Client: The target is a bacterial DUF5069 domain-containing protein: MVGLRGPREEVAGLVYFGRMVDKVRLERAGKLPEEYRANLGQAFDRACCEFLGVDYEKLRGRVGEGGTDEEILQWCEGEGRRRDAGERKIWSEYLSKRGWRDEMADRLIFRKKEAGWEGRGEIQTFFDYIDADEGRSW

The starting design is a nanobody: EVQLVESGGGLVQPGGSLTLSCAASGFTFSDYYMAWYRQAPGKKRELVAYIFRSGSTDYMKSVKGRFTISRDNAKNSVYLQMNSLRAEDTAVYYCAADHKYSIEQYWGQGTLVTVSS

Computed backbone of the complex, before any changes:
């Protein structure tokens, strides 16, 4: 989908943040498919907002004012918690591995079954699943 | 506000049957995968049965052939028919709602099933 980054793409060492911002931009432009709307502010969006210490609805408002990803992240740092490079790396490594040997693993197995991907051993995390579902290599 | 409300739990003898119900509100029910989990005292919560948006189902091995999960999208409800109950099925049963890109689930408060003589 044009204008929607994969979950692994980074902004200032943070995975997912760019994708979260892209979803807001697409939603405000009327270009976000309906199946994505139910998870706005939930799941990985919520995890990212909790890490940054910001309210998702205030973030939506800030994205609506325009600007670059870096400007929006700088706003997050002023509103919430400034995270140093080490903290960002640790959180990014954690989020990138959700679905692998954790409490989400069985759900990933069922998602792969629904997609006919039981034999795709390279899909080991929810980030892998999202990339596969959206037609990206990783 | 998302709500999942379970009902139908109770005391039953071994070999008996119960039907659990879960009424959902606050989200587009037909877009969600639904599940039943259970937690016995001192044990971790475990996935019992899962129903996909298509109506396809899957089960943990120990309940396959005895339990049936179903959904009624018009009533925003999911059910668990439990037959041939055994003492090891004693647990609090939780309804859960799951979305394609979600790492978290919505949960009900649980309903107790006790299987004993």
């Amino acid at each position: 989908m044009v204008g929607l980054r994969g979950p692994r793409e980074e902004v200032a060492g943070l995975v997912y943040f760019g994708r979260m911002v892209d979803k807001v931009r697409l939603e405000r432009a009327g270009k976000l498919p309906e199946e994505y709307r139910a998870n706005l502010g939930q799941a990985f969006d919520r995890a990212c907002c909790e890490f940054l210490g910001v309210d998702y609805e205030k973030l939506r408002g800030r994205v609506g004012e325009g600007g670059t990803d870096e400007e929006i992240l700088q706003w997050c740092e002023g509103e919430g918690r400034r995270r140093d490079a080490g903290e960002r790396k640790i959180w990014s490594e954690y989020l990138s591995k959700r679905g692998w040997r954790d409490e989400m693993a069985d759900r990933l197995i069922f998602r792969k079954k629904e997609a006919g991907w039981e034999g795709r051993g390279e899909i080991q995390t929810f980030f892998d699943y999202i990339d596969a579902d959206e037609g990206r290599s990783w | 506000e998302v709500q999942l409300v379970e009902s139908g739990g109770g005391l039953v003898q071994p070999g008996g049957s119960l039907t659990l119900s879960c009424a959902a509100s606050g989200f587009t029910f037909s877009d969600y995968y639904m599940a039943w989990y259970r937690q016995a005292p001192g044990k971790k919560r475990e996935l019992v049965a899962y129903i996909f948006r298509s109506g396809s189902t899957d089960y943990m091995k120990s309940v396959k052939g005895r339990f049936t999960i179903s959904r009624d999208n018009a009533k925003n409800s999911v059910y668990l028919q439990m037959n041939s109950l055994r003492a090891e099925d004693t647990a609090v049963y939780y309804c859960a709602a799951d979305h394609k890109y979600s790492i978290e689930q919505y949960w009900g408060q649980g309903t107790l099933v006790t299987v004993s003589s």

How does it sit?

Consultant: It has no reliably predicted position on the target. All structures and outcomes here are computed, and none is measured in an assay. Residues are numbered sequentially along each chain, without an antibody scheme.

Client: The first round changes tyrosine 50 to arginine, in the binder's CDR2 loop. What happens?

Consultant: It scores below the start, which remains the reference, meaning the best design so far. Neither version docks convincingly, so contacts cannot explain the drop.

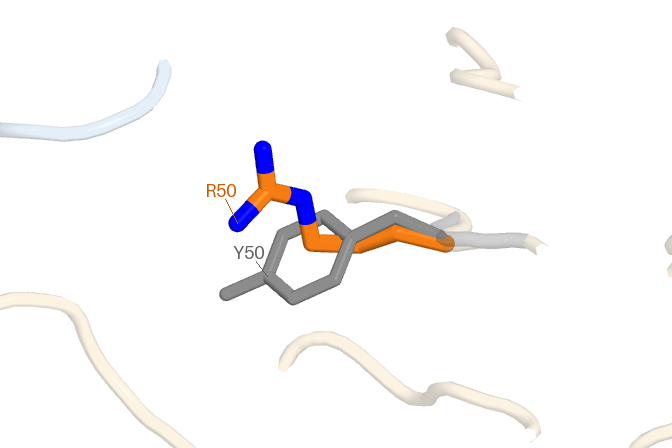
Tyrosine 50 to arginine, with the old binder overlaid on the new pose: old side chains are gray, new ones orange and target residues blue, though none is near enough to draw here. These views use one predicted model apiece and draw its polar contacts as dashes; the text counts only contacts that most of the models share.

Client: And tyrosine 33 to tryptophan, in CDR1?

Consultant: That is predicted to be tolerated, with no real change. Placement stays uncertain with the larger ring, and Tyr33 is kept.

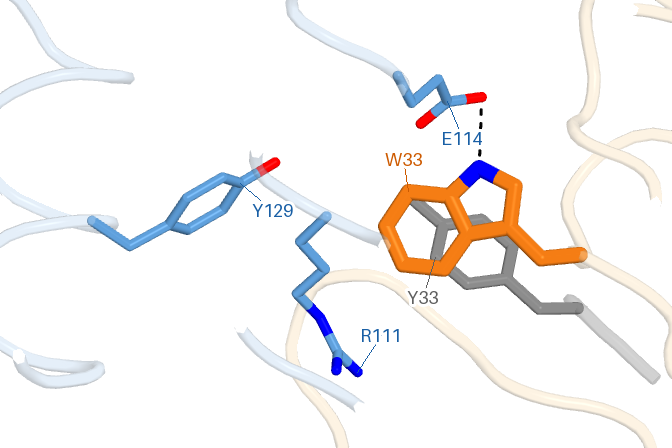
Tyrosine 33 to tryptophan, with target Arg111, Glu114 and Tyr129.

Client: What about histidine 99 to glutamate, in CDR3?

Consultant: It is computed to be favorable and enters the reference. The binder now has a credible pose, with the Glu99 backbone hydrogen-bonded to target Arg111. That bond does not use the side chain, so glutamate's contribution is unclear.

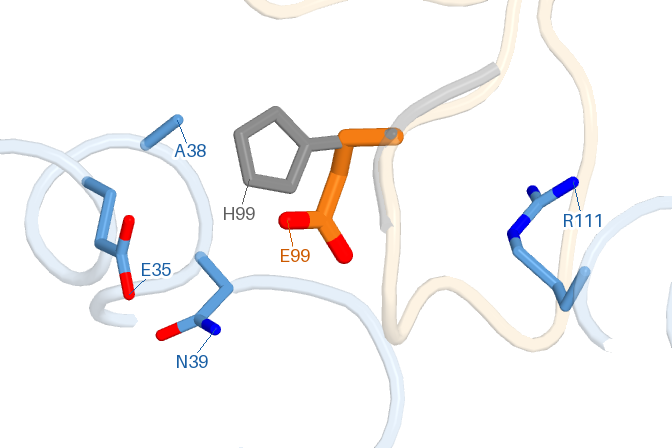
Histidine 99 to glutamate, with target Ala38, Asn39 and Arg111.

Client: In the same loop, isoleucine 103 to proline?

Consultant: This is a better predicted binder and becomes the reference. Ile103 lies against target Ala43, Phe44 and Met104; proline meets Met104 and Phe126, keeping the backbone hydrogen bond to Arg107. Binder Asp31, Glu99 and Ser102 gain contact with target Ala38, Asn39 and Ala43, respectively, perhaps because the rigid ring reseats the loop.

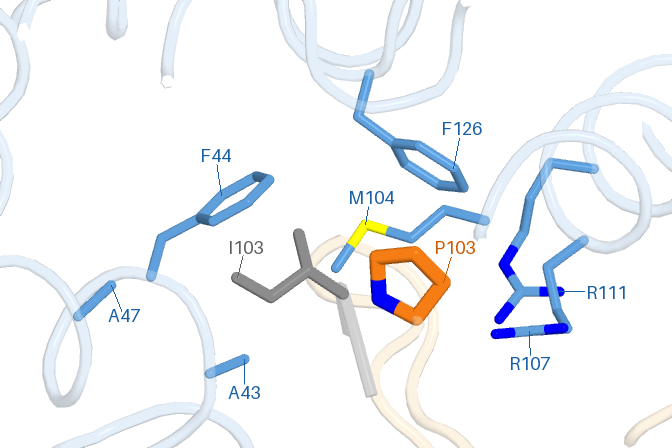
Isoleucine 103 to proline, with target Phe44, Met104, Arg107 and Phe126.

Client: How does tyrosine 33 to asparagine fare?

Consultant: It is predicted to be severely damaging. Tyr33 rests on target Arg111 and Glu114 and hydrogen-bonds to the latter. Asparagine is probably too short to do both jobs, and the pose becomes unreliable.

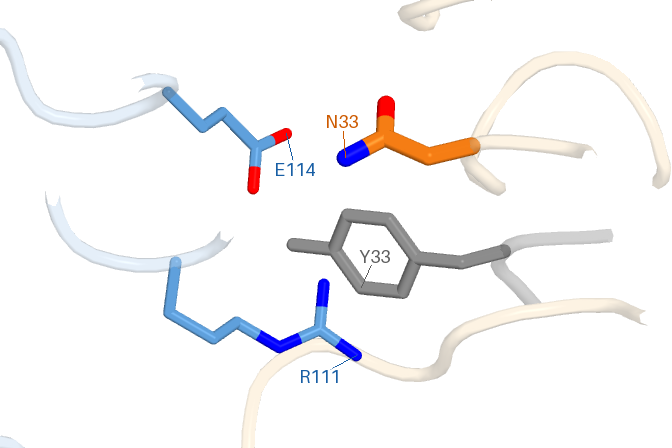
Tyrosine 33 to asparagine, with target Arg111 and Glu114.

Client: Serine 102 to lysine, in CDR3?

Consultant: It scores far below the reference. Serine sits against target Ala43, while the lysine variant has no dependable placement. A long, charged side chain may not fit there.

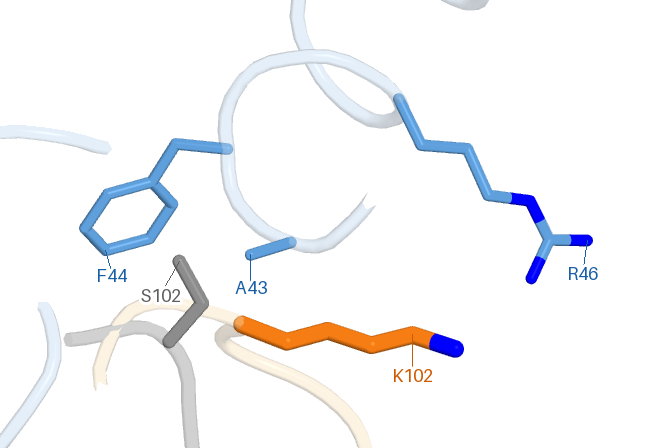
Serine 102 to lysine, with target Ala43, Phe44 and Arg46.

Client: What of aspartate 98 to glutamine, also in CDR3?

Consultant: That is computed to be strongly unfavorable. Contact with target Arg107 survives, but the salt bridge to Arg111 becomes an ordinary hydrogen bond. These two arginines seem to favor a negatively charged neighbor.

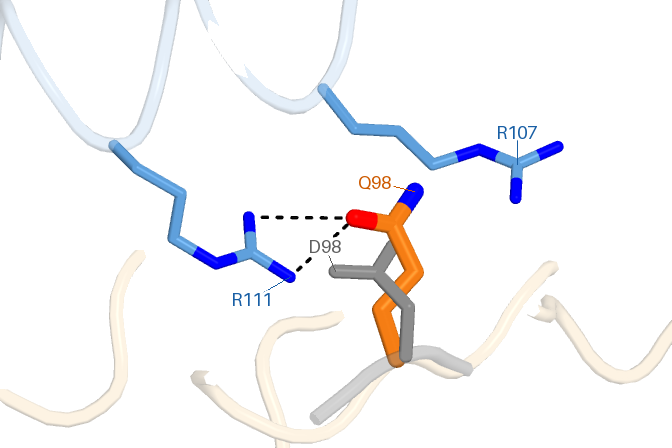
Aspartate 98 to glutamine, with target Arg107 and Arg111.

Client: This round pairs phenylalanine 52 to tyrosine, in CDR2, with proline 103 to asparagine. The result?

Consultant: The pair is predicted to be advantageous, and both join the reference. Either ring at 52 touches target Phe110 and Glu114. Asn103 trades proline's contacts for packing against target Ala43 and Phe44, a hydrogen bond to the Phe44 backbone, and another from its own backbone to target Arg98. Binder Ser102 loosens from Ala43. The new bonds may explain the gain, but this round cannot separate the edits.

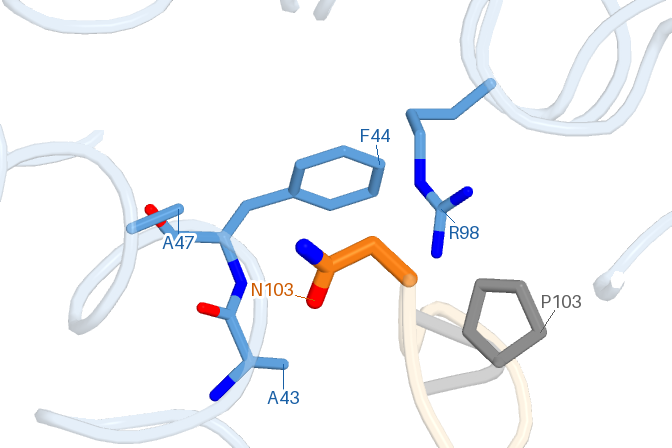
Proline 103 to asparagine, with the old binder overlaid on the new pose, near target Ala43, Phe44 and Arg98.

Client: Then asparagine 103 to threonine?

Consultant: It is far inferior by the score. Threonine touches target Phe44 and Met104, but exchanges both of asparagine's hydrogen bonds for a backbone bond to Arg107. That arginine also gains a bond to the backbone of binder Glu104 and loses one to Tyr37 in the binder's framework. Threonine's hydroxyl may lack the amide's reach.

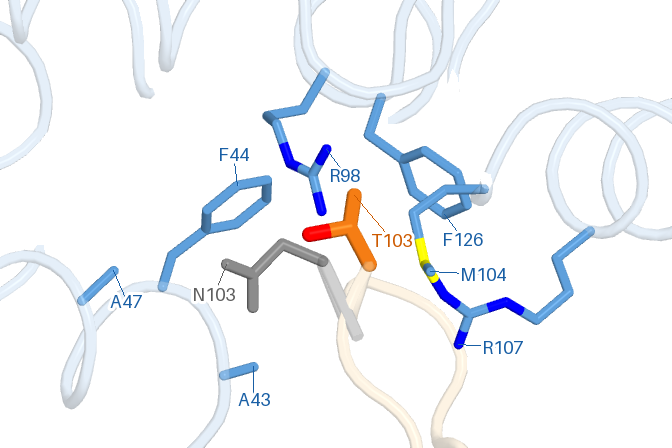
Asparagine 103 to threonine, with target Phe44, Arg98, Met104 and Arg107.

Client: And lysine 100 to tryptophan, in CDR3?

Consultant: That gives a much poorer predicted binder. Lys100 lies along target Tyr129, forms a salt bridge with Asp133 and bonds through its backbone to Arg111. With tryptophan the docking is uncertain, plausibly from lost charge, added bulk or both.

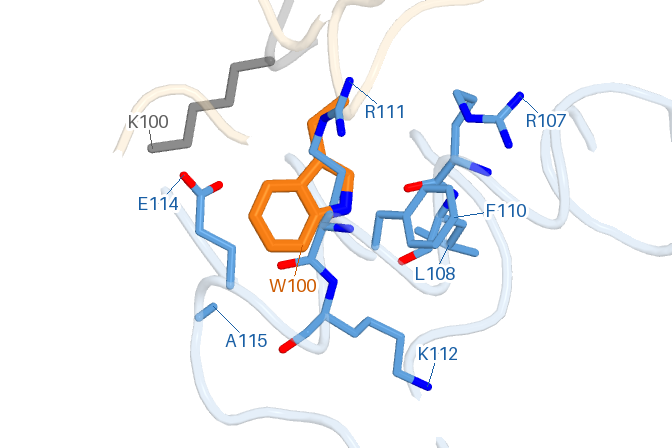
Lysine 100 to tryptophan, with the variant overlaid on the earlier pose, near target Phe110, Arg111 and Glu114.

Client: Back in CDR1, tyrosine 32 to serine?

Consultant: It scores below the reference. Tyrosine only grazes target Ala38, and serine makes no consistent contact. So faint a touch hardly explains the decline; the ring might help shape the binder's own loops.

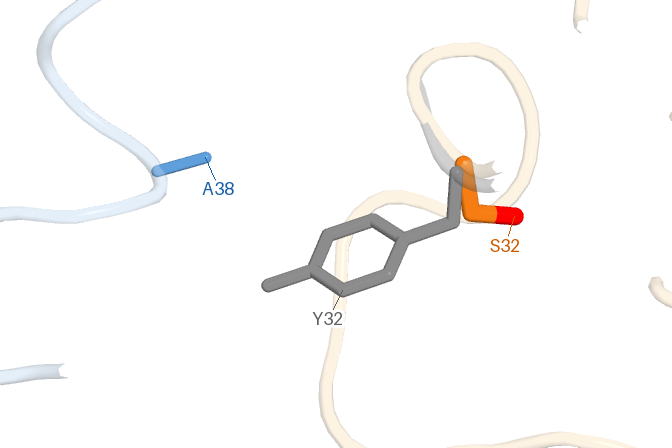
Tyrosine 32 to serine, with target Ala38.

Client: What about asparagine 103 to phenylalanine, together with glutamate 104 to serine?

Consultant: Together they are computed to be highly unfavorable. Phe103 spreads over target Phe44, Arg98, Met104 and Phe126, but swaps asparagine's bonds for a backbone bond to Arg107. Ser104 gives up glutamate's salt bridge to target Arg46, and binder Tyr37 loses its Arg107 bond. New contacts from binder Tyr32, Tyr52 and Asp58 apparently do not compensate. Neither edit can be blamed alone.

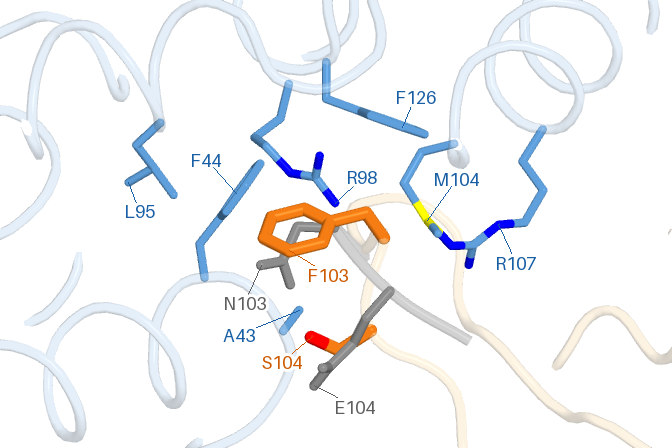
Asparagine 103 to phenylalanine and glutamate 104 to serine, with target Phe44, Arg98, Met104 and Phe126.

Client: How about tyrosine 32 to phenylalanine?

Consultant: It scores level with the reference, which keeps Tyr32. Phenylalanine settles against target Ala38, binder Asp98 adds a salt bridge to target Arg107, and binder Tyr101 reaches target Glu134, all without net benefit. Taken with serine, this suggests the ring matters more than the hydroxyl.

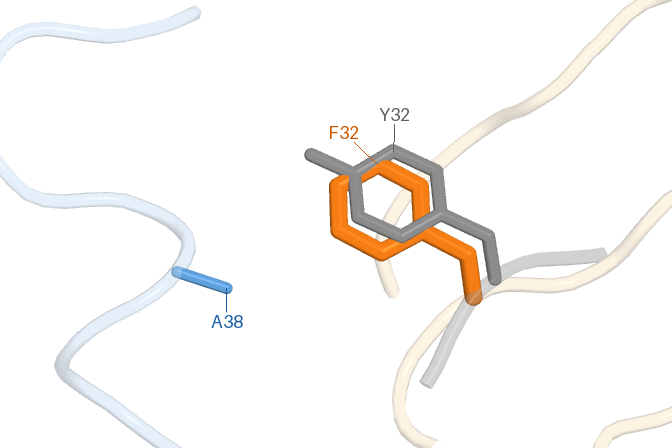
Tyrosine 32 to phenylalanine, with target Ala38.

Client: In CDR3, tyrosine 101 to phenylalanine plus serine 102 to tyrosine?

Consultant: The combination is predicted to be very damaging, and no trustworthy pose remains. Tyr101 nestles among target Tyr36, Tyr129, Ile130 and Asp133, giving Asp133 a hydrogen bond that phenylalanine cannot. Ser102 only skims the target, where tyrosine might crowd it. Either edit could be responsible.

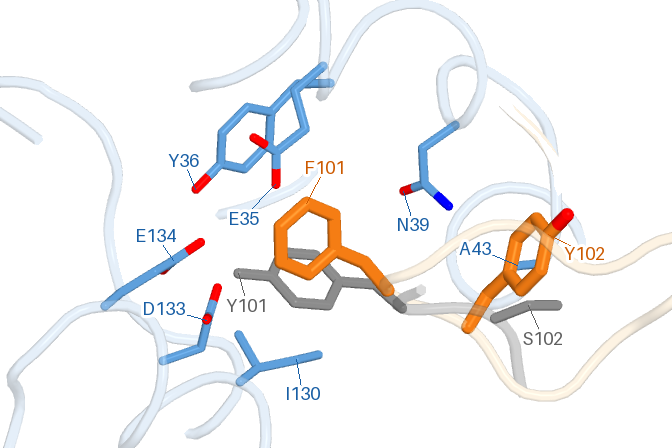
Tyrosine 101 to phenylalanine and serine 102 to tyrosine, with target Tyr36, Ala43, Ile130 and Asp133.

Client: And asparagine 103 to proline with glutamine 105 to leucine?

Consultant: That variant is inferior by the score. Proline contacts target Phe44 and Met104, with a backbone bond to Arg107 replacing asparagine's bonds. Leu105 still touches Arg107 but lacks glutamine's hydrogen bond to it and contact with Met104. Binder Tyr37 and Glu104 let go of target Arg107 and Ala43, while binder Tyr32 closes on target Ala38. Lost hydrogen bonds from either edit may be the cost.

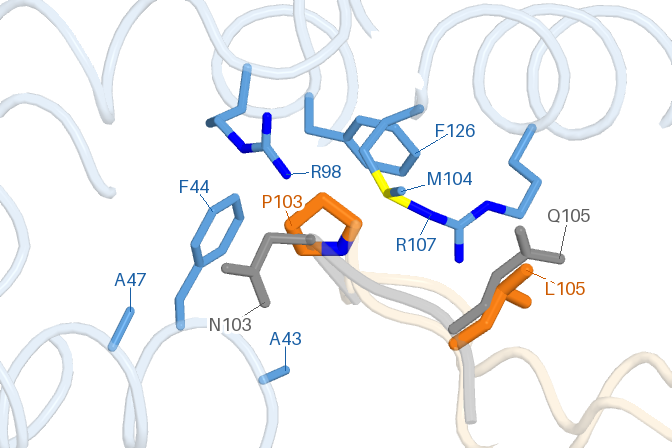
Asparagine 103 to proline and glutamine 105 to leucine, with target Phe44, Met104 and Arg107.

Client: What does asparagine 103 to leucine do alone?

Consultant: It scores far below the reference. Leucine packs against target Ala43, Phe44 and Arg98 but cannot bond to the Phe44 backbone, and its own backbone bond moves to Arg107. Binder Tyr37 and Glu104 lose the same contacts as in the previous round, though binder Asp98 gains a salt bridge to Arg107. Since the two side chains are similar in size, the amide probably matters.

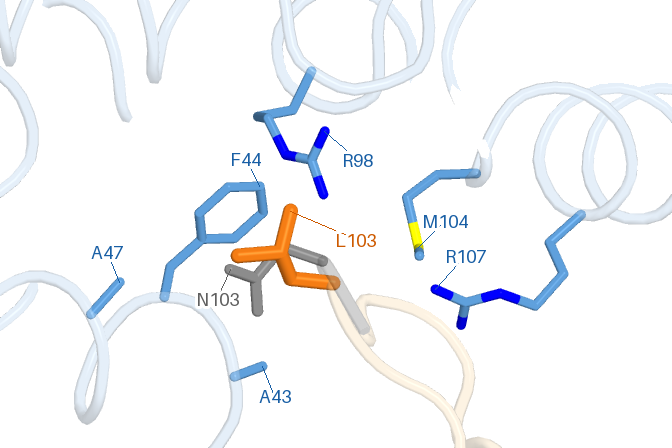
Asparagine 103 to leucine, with target Ala43, Phe44, Arg98 and Arg107.

Client: And aspartate 98 to tyrosine?

Consultant: It is a far poorer predicted binder, with no clear placement. Like glutamine, tyrosine removes the charge that pairs with target Arg111, which may explain both outcomes.

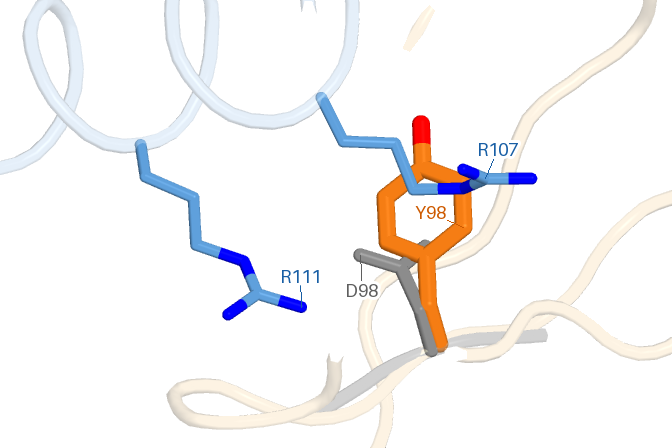
Aspartate 98 to tyrosine, with target Arg107 and Arg111.

Client: Which design ranks highest overall?

Consultant: The one carrying Tyr52, Glu99 and Asn103, which scores far above the start and has a moderately confident predicted interface. Its sequence is: EVQLVESGGGLVQPGGSLTLSCAASGFTFSDYYMAWYRQAPGKKRELVAYIYRSGSTDYMKSVKGRFTISRDNAKNSVYLQMNSLRAEDTAVYYCAADEKYSNEQYWGQGTLVTVSS

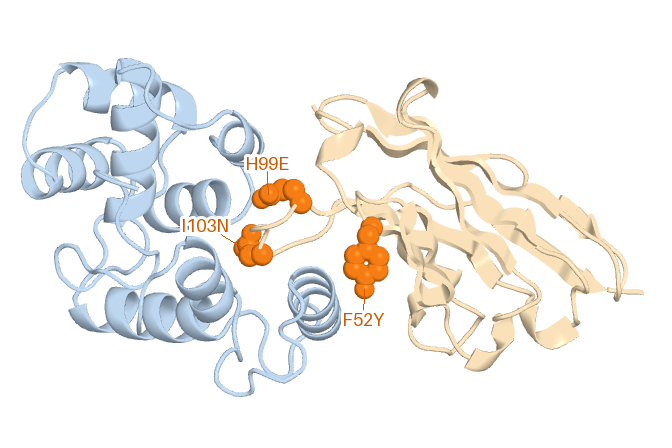
The whole final complex, with the target pale blue, the binder pale orange and side chains that differ from the start as orange spheres.

Client: So what does this target want from a binder?

Consultant: The predictions favor a CDR3 that complements the target's charges: binder Asp98 with target Arg111, Lys100 with Asp133 and, less certainly, Glu104 with Arg46. They prefer glutamate over histidine at 99, and asparagine at 103, where it bonds to the target's backbone. A small residue seems to suit 102. Binder Tyr101 and Gln105 supply hydrogen bonds, though both are changed only in paired edits.

Outside CDR3, the modelled interface rests on binder Tyr33, Tyr50 and Tyr52, whose rings cover the target helix bearing Phe110, Arg111 and Glu114. Binder Arg53 and Asp58, never varied, add salt bridges to target Glu114 and Lys113.

The predictions disfavor removing the rings at 32, 33 or 50, neutralizing 98 or 100, enlarging 102, and trading the hydrogen bonds at 103 for hydrophobic packing.